The target was an ATP cone domain-containing protein from Clostridium.

Target sequence: MKVVKKDHREESFQLEKLERSIENSARDIKLELNKSDLKLISRSVLKKITMIHGADGKTSSYEIIGVTVNVLKEDKFDIIIPSYLNLI

Starting minibinder: MLTEEEKEILLEAVKEFYREVLGIEISEDKEEELLEALEEGKEENPNSIELAIKYLKEIKEGKSSKKDGEATIYMALGKSFAKFLPKLQ

Backbone model:
Amino acid sequence: MKVVKKDHREESFQLEKLERSIENSARDIKLELNKSDLKLISRSVLKKITMIHGADGKTSSYEIIGVTVNVLKEDKFDIIIPSYLNLI
Amino acid sequence: MLTEEEKEILLEAVKEFYREVLGIEISEDKEEELLEALEEGKEENPNSIELAIKYLKEIKEGKSSKKDGEATIYMALGKSFAKFLPKLQ
Repeated sequence: MKVVKKDHREESFQLEKLERSIENSARDIKLELNKSDLKLISRSVLKKITMIHGADGKTSSYEIIGVTVNVLKEDKFDIIIPSYLNLI
Repeated sequence: MLTEEEKEILLEAVKEFYREVLGIEISEDKEEELLEALEEGKEENPNSIELAIKYLKEIKEGKSSKKDGEATIYMALGKSFAKFLPKLQ
């Protein structure tokens, strides 16, 4: 899975980068996610994007944001969503 | 370009998300900004928008549950969500 950046560069989907973003968003509201939860979330995001675009597909930061919000809601981490979207 | 029907369907999905998940009522003066983000999303990812509209129509018609296609719907709405993320620029 490739991610097309705002400057049109392509990079591989980096699970650890997404996990750090989610971890920082949770910490901003004083919630510590364990590494197992972070990995489950990030792998669910990649799985859903891969099911939609295929393994050799391309995605974007905006699509990752949308699917991440879906996964956070689905896995009952709704409290993190406003911080993840920078609304608080 | 989104048709008027497509705009209505997608805008309602975004407003429902903000209301139900974030507790935010989108004011009428913000709707034009959200519609612009939805048009940009279609230009960038037309297949994702088309699939999202398909699922939303099926849900509205009672042919599918909200769970079907929810990931595709959220993926297509990602730019509308990110419109309130100025720190990501």

All structures were computed, and each outcome came from comparing predicted interfaces rather than from measurement.

## Variant 1: M75->F

Binder M75, on helix 4, lay against target I52, H53, E63 and V67. The binder carrying M75->F was predicted to underperform its parent, the starting design, by a wide margin. It could not be placed reliably on the target, perhaps because a rigid ring fits poorly where a flexible methionine can bend among several neighbours.

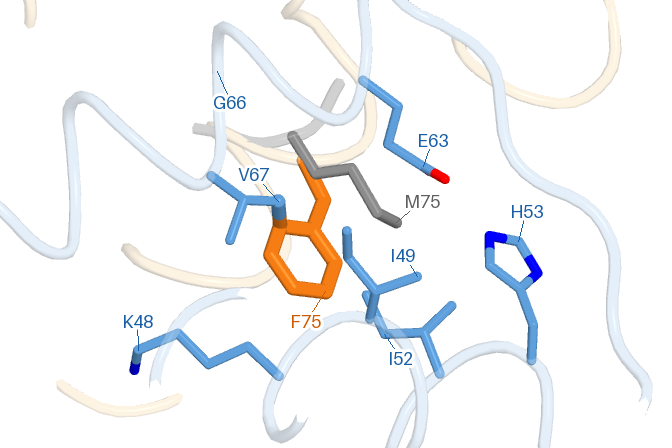
M75->F is shown near target I52, H53, E63 and V67, with the old side chain gray, the new one orange and target residues blue. Throughout, dashed lines are the polar contacts of just the one model drawn; the text goes by what most predictions agree on, which may be fewer bonds.

## Variant 2: L22->H

Binder L22, on helix 1, touched target P82 and L87. With L22->H, the design ranked far below the parent in predicted binding. Its position on the target became uncertain, and a polar imidazole was probably a poor partner for those nonpolar residues.

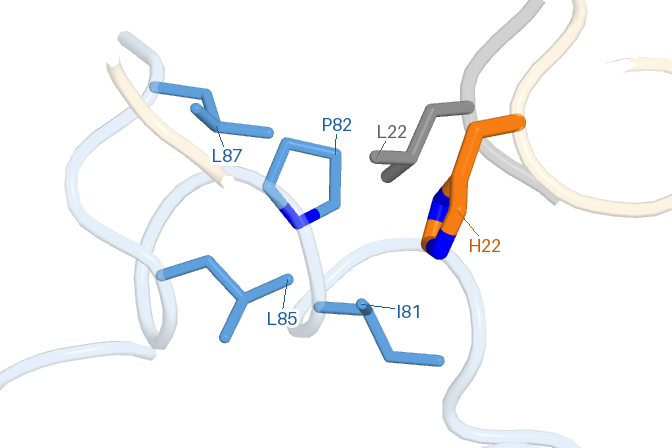
L22->H is overlaid on the parent's pose, beside target I81, P82, L85 and L87.

## Variant 3: I24->T

Binder I24 sat in a loop and made no consistent contact with the target. I24->T was predicted to be strongly detrimental to binding, and no dependable complex emerged. Contacts did not explain this, although the isoleucine may have supported the binder's own fold.

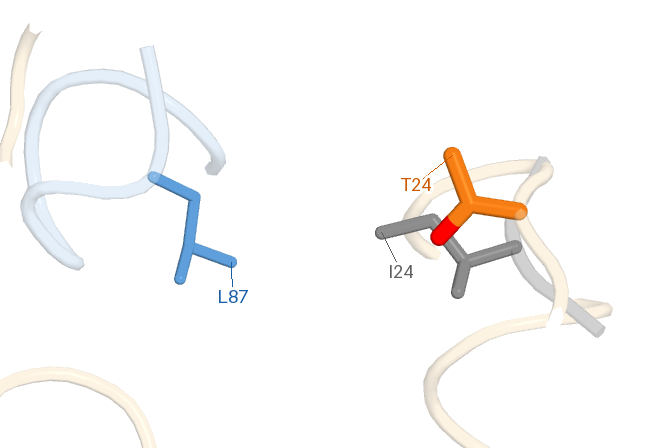
I24->T is shown with target L87.

## Variant 4: K67->F/F84->W

Binder K67, in a loop, only grazed target E74, while binder F84 on helix 4 had no regular partner on the target. As a result of K67->F/F84->W, predicted affinity fell sharply. The binding mode was unresolved, and the loss of a charge could not be separated from the added aromatic bulk as a cause.

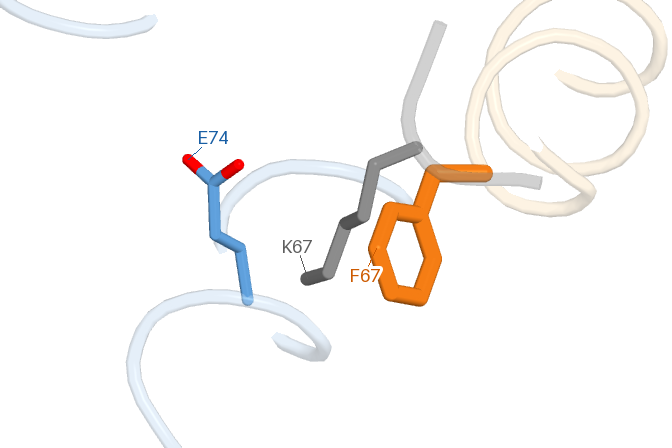
K67->F is overlaid on the parent's pose, near target E74.

## Variant 5: L85->Y

Binder L85, on helix 4, rested against the target's own L85. The binder carrying L85->Y was predicted to outperform the parent and became the new parent. The tyrosine kept that contact and also reached target P82 and N86, although binder L22 lost target L87. A longer aromatic side chain with a polar tip probably covered more of this partly nonpolar, partly polar patch.

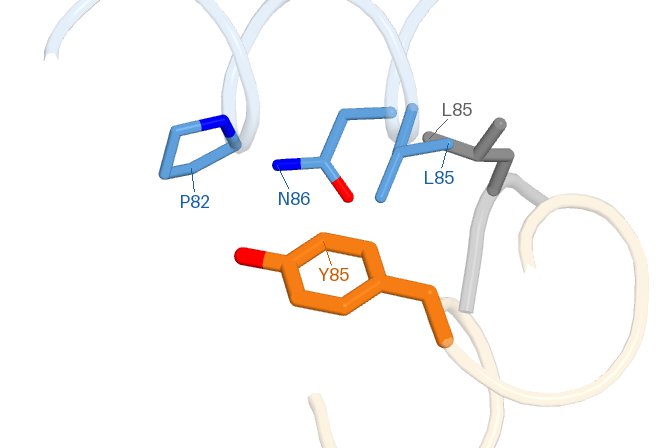
L85->Y is shown with target P82, L85 and N86, with the old binder superimposed on the new pose.

## Variant 6: S48->R/E70->D

Binder S48, on helix 3, hydrogen-bonded to target E63. Binder E70, on helix 4, hydrogen-bonded to target N70 and formed a salt bridge with target K73, close to the like charge of target E74. With S48->R/E70->D, predicted binding ranked far below the parent's, and no credible arrangement was found. Arginine may have been too large for the serine's place, or aspartate too short to reach the glutamate's partners.

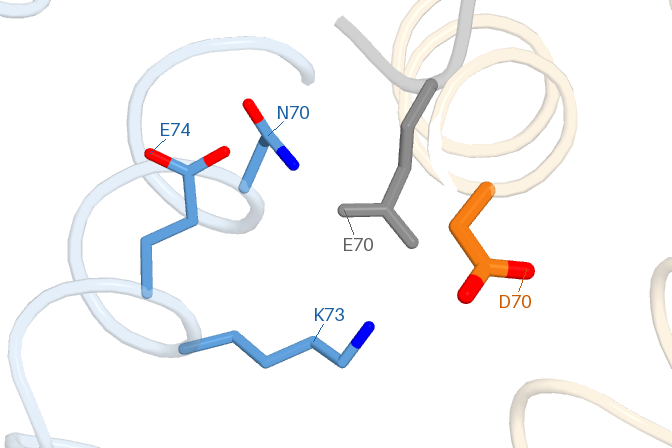
E70->D is overlaid on the parent's pose, beside target N70, K73 and E74.

## Variant 7: G78->S/F81->G

On binder helix 4, G78 lightly brushed target Y62, I65 and G66, and binder F81 covered target G66 and V69. G78->S/F81->G was predicted to be very harmful to binding, leaving the complex poorly defined. Removing the ring probably left a hollow over the target's glycine, though serine could also have crowded the close approach between the helices.

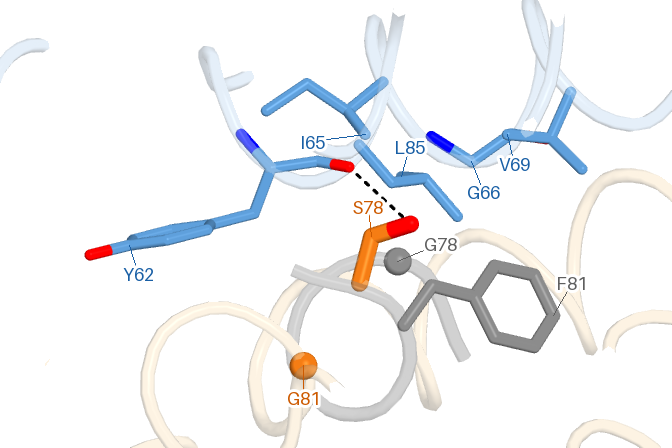
G78->S/F81->G is shown with target Y62, I65, G66, V69 and L85.

## Variant 8: F81->T/K83->E

Binder F81 lay over target G66 and V69, and binder K83, further along helix 4, skimmed target Y62. After F81->T/K83->E, computed affinity dropped steeply, with no trustworthy placement of the binder. Threonine probably could not fill the ring's space, consistent with variant 7, but the charge reversal may have contributed.

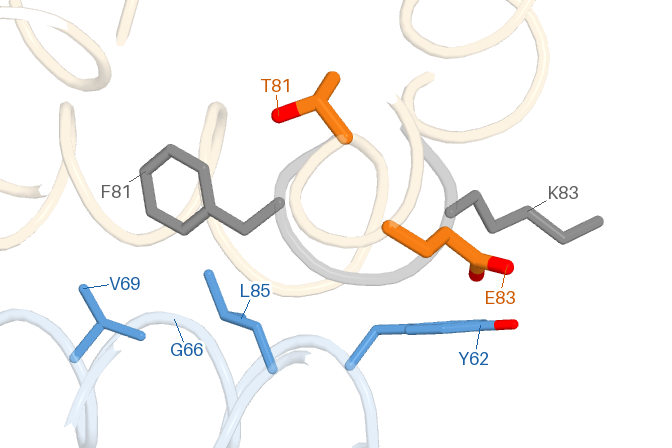
F81->T/K83->E is overlaid on the parent's pose, with target Y62, G66, V69 and L85.

## Variant 9: Y74->M

Binder Y74, on helix 4, leaned on target V69 and N70. The binder carrying Y74->M fell far short of the parent in predicted binding. Methionine kept both contacts, but binder E70 lost its hydrogen bond to target N70, binder F81 lost target V69, and binder A82 lost target I65. In this background, the mutation seemed to alter how the whole helix sat.

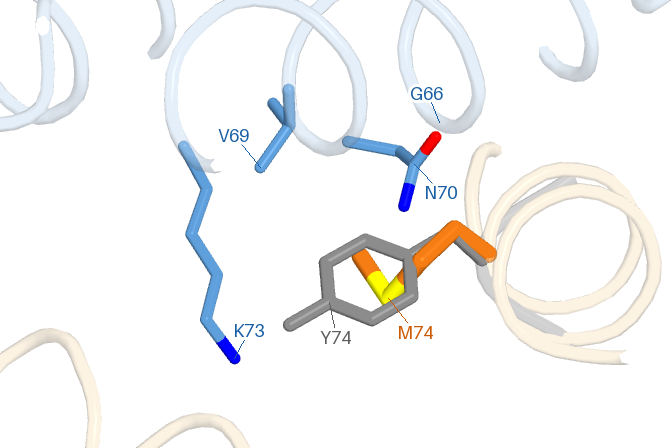
Y74->M is shown with target G66, V69, N70 and K73.

## Variant 10: Y74->N/M75->H

Binder Y74 met target V69 and N70, while its neighbour M75 nestled among target I52, H53, E63 and V67. With Y74->N/M75->H, the design was expected to rank far below the parent, and its docking was uncertain. Two polar replacements probably removed much of the hydrophobic surface of helix 4, though their separate effects were unknown.

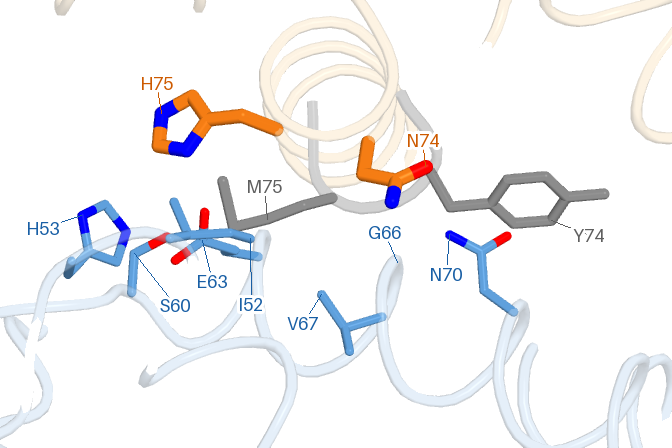
Y74->N/M75->H is shown with target I52, H53, E63, V67 and N70.

## Variant 11: E44->L/Y85->V

Binder E44, on helix 2, made only glancing contact with target Y62, and binder Y85 spanned target P82, L85 and N86. E44->L/Y85->V was predicted to be highly detrimental. Leucine settled against target Y62, but valine reached only target L85, and binder A82 lost target I65. The shorter reach at binder position 85 plausibly cost more than the leucine added.

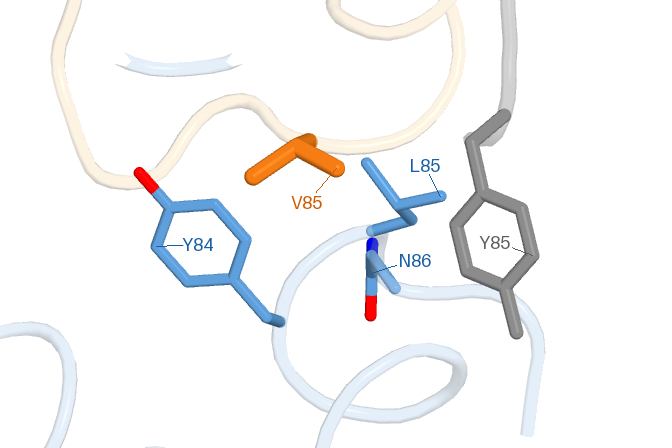
Y85->V is shown with target Y84, L85 and N86, with the old binder superimposed on the new pose.

## Variant 12: E44->V/A82->L

Binder E44 grazed target Y62, and binder A82, on helix 4, sat against target Y62 and I65. As a result of E44->V/A82->L, modelled affinity decreased greatly. Valine only brushed target S60 and Y62. Leucine kept target I65 but exchanged Y62 for L85, and binder Y74 gained contact with target K73. The larger residue may have shifted helix 4, although neither mutation was tested alone.

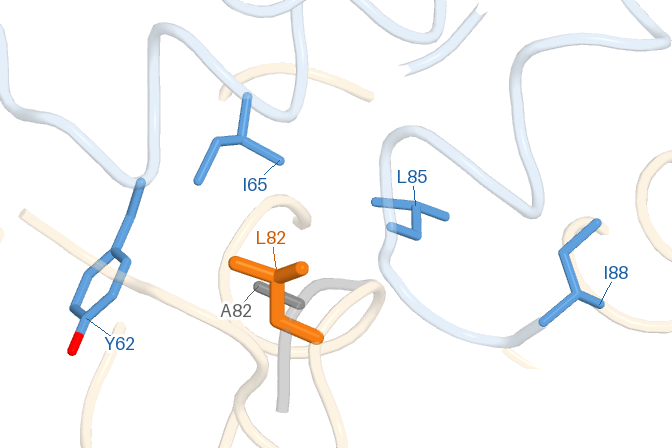
A82->L is shown with target Y62, I65, L85 and I88.

## Variant 13: E70->L/A71->I

Binder E70 made a hydrogen bond to target N70 and a salt bridge to target K73, while the adjacent A71 touched target K48. The binder carrying E70->L/A71->I was predicted to perform much worse than the parent and adopted no convincing pose. Leucine could make neither polar interaction, and the branched isoleucine may have been too bulky for the alanine's site.

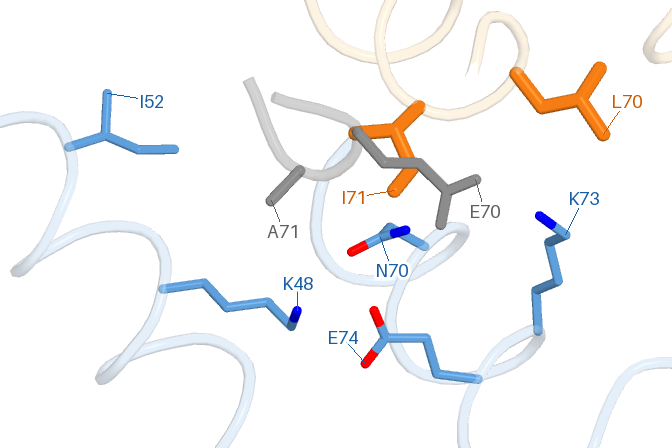
E70->L/A71->I is overlaid on the parent's pose, with target K48, I52, N70, K73 and E74.

## Variant 14: N47->V/Y74->M

Binder N47, on helix 3, had no persistent target contact, and binder Y74 lay against target V69 and N70. With N47->V/Y74->M, the design ranked above the parent in predicted binding, and both mutations were carried forward.

Valine likewise made no lasting contact, and methionine kept the tyrosine's partners. Binder E44 moved against target Y62, while binder S48 and E70 lost their hydrogen bonds and binder F81 lost target G66. Since Y74->M alone had fared badly on the same parent, N47->V accounted for the difference. It presumably acted indirectly, perhaps through the packing of the binder's own helices.

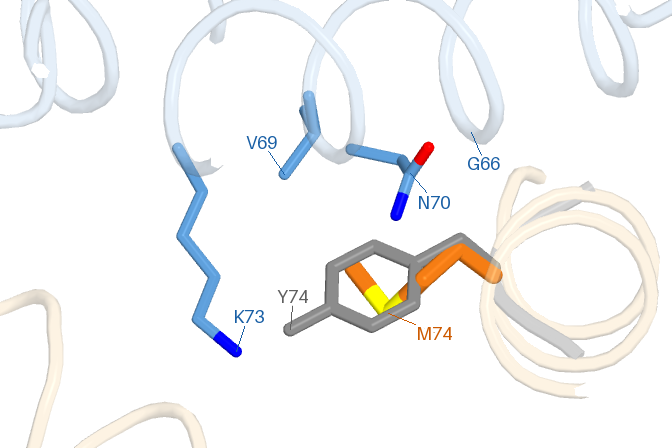
Y74->M is shown beside target G66, V69, N70 and K73.

## Variant 15: V21->T/K79->V

Binder V21, on helix 1, touched target K73, and binder K79, on helix 4, lay along target Y62. Following V21->T/K79->V, predicted affinity increased, and this variant became the parent.

Threonine hydrogen-bonded to target K73, and valine retained target Y62. Binder E40 gained a salt bridge with target K6 and a hydrogen bond to target Y62. Binder L22 moved from target I81 and P82 to L85, and binder Y85 lost target P82. The new polar interactions probably helped, with threonine offering lysine a hydroxyl in a valine-sized side chain, but neither mutation could be credited alone.

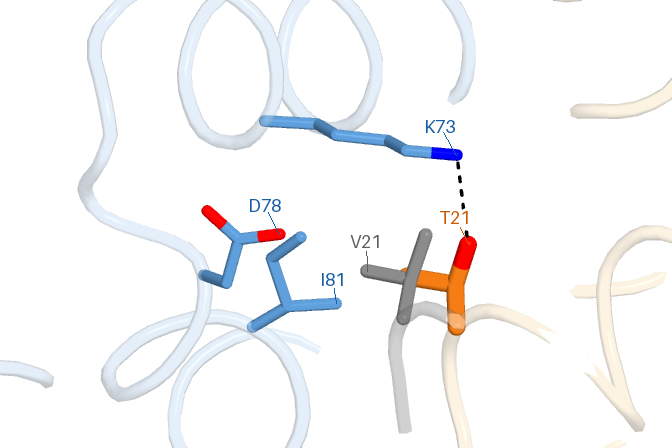
V21->T is shown with target K73, D78 and I81.

## Variant 16: E70->K/Y85->F

Binder E70 now only skimmed target N70, and binder Y85 rested on target L85. E70->K/Y85->F was predicted to be severely detrimental to binding, with no well-defined complex. Lysine may have been repelled by target K73, or the tyrosine's hydroxyl may have mattered more than its contacts suggested.

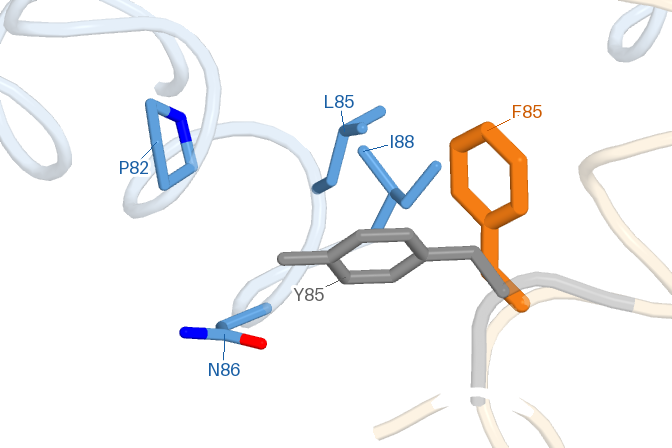
Y85->F is overlaid on the parent's pose, with target P82, L85, N86 and I88.

## Variant 17: F81->W

Binder F81 sat among target I65, G66, V69 and L85. As a result of F81->W, computed affinity fell heavily, and the binder could no longer be positioned with confidence. The indole was probably too large. Together with the paired variants that shrank this residue, the result suggested a site closely matched to phenylalanine.

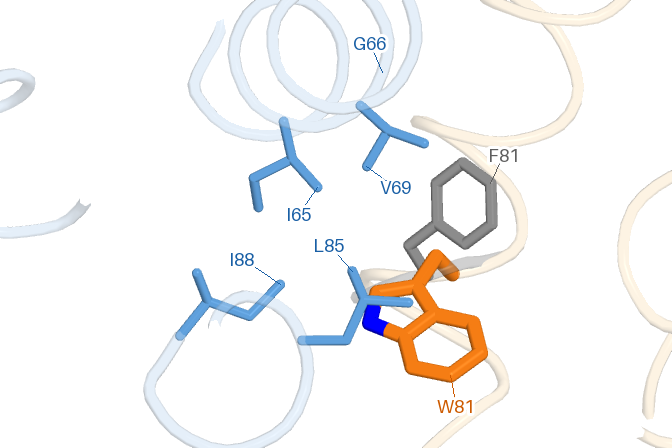
F81->W is overlaid on the parent's pose, with target I65, G66, V69, L85 and I88.

## The final design and the target's preferences

The best design was variant 15, which carried V21->T/N47->V/Y74->M/K79->V/L85->Y. It ranked far above the starting binder in predicted binding, and its interface was modelled with confidence.

Final sequence: MLTEEEKEILLEAVKEFYRETLGIEISEDKEEELLEALEEGKEENPVSIELAIKYLKEIKEGKSSKKDGEATIMMALGVSFAKFYPKLQ

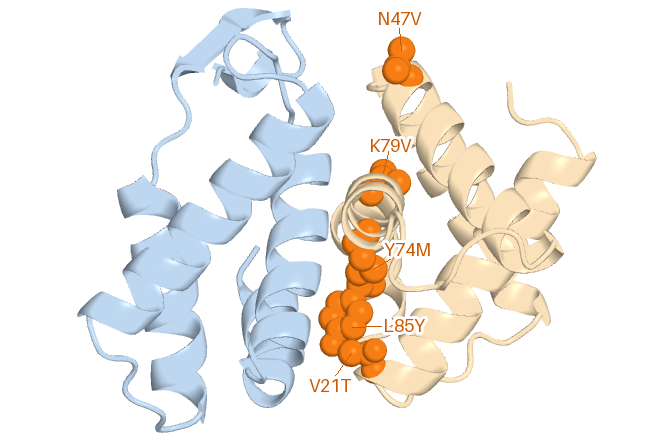
The whole final complex is shown with the target pale blue, the binder pale orange and the side chains that differ from the start as orange spheres.

The predictions favored a closely fitted, largely hydrophobic face on binder helix 4. Single mutations supported a flexible methionine at position 75, against target I49, I52, H53, E63 and V67, and a phenylalanine at 81, over target I65, G66, V69 and L85. They also favored tyrosine over leucine at binder position 85. Small residues at binder positions 71, 78 and 82 appeared preferable, although that evidence came only from paired mutations. Methionine at binder position 74 was favored only alongside valine at 47.

Around this core, the favored design placed short polar side chains: binder T21 bonded to target K73, binder N45 to target S60, and binder S48 to target E63. Binder E40 paired with target K6 and joined binder E44, V79, A82 and K83 around target Y62.

The predictions argued against a ring at binder position 75, a larger or much smaller residue at 81, histidine at 22 and threonine at 24. Every replacement of binder E70 also fared badly, though always with a second mutation. Binder positions 24 and 47 strongly affected predicted binding without consistently touching the target, so residues outside the interface could not be assumed free to change.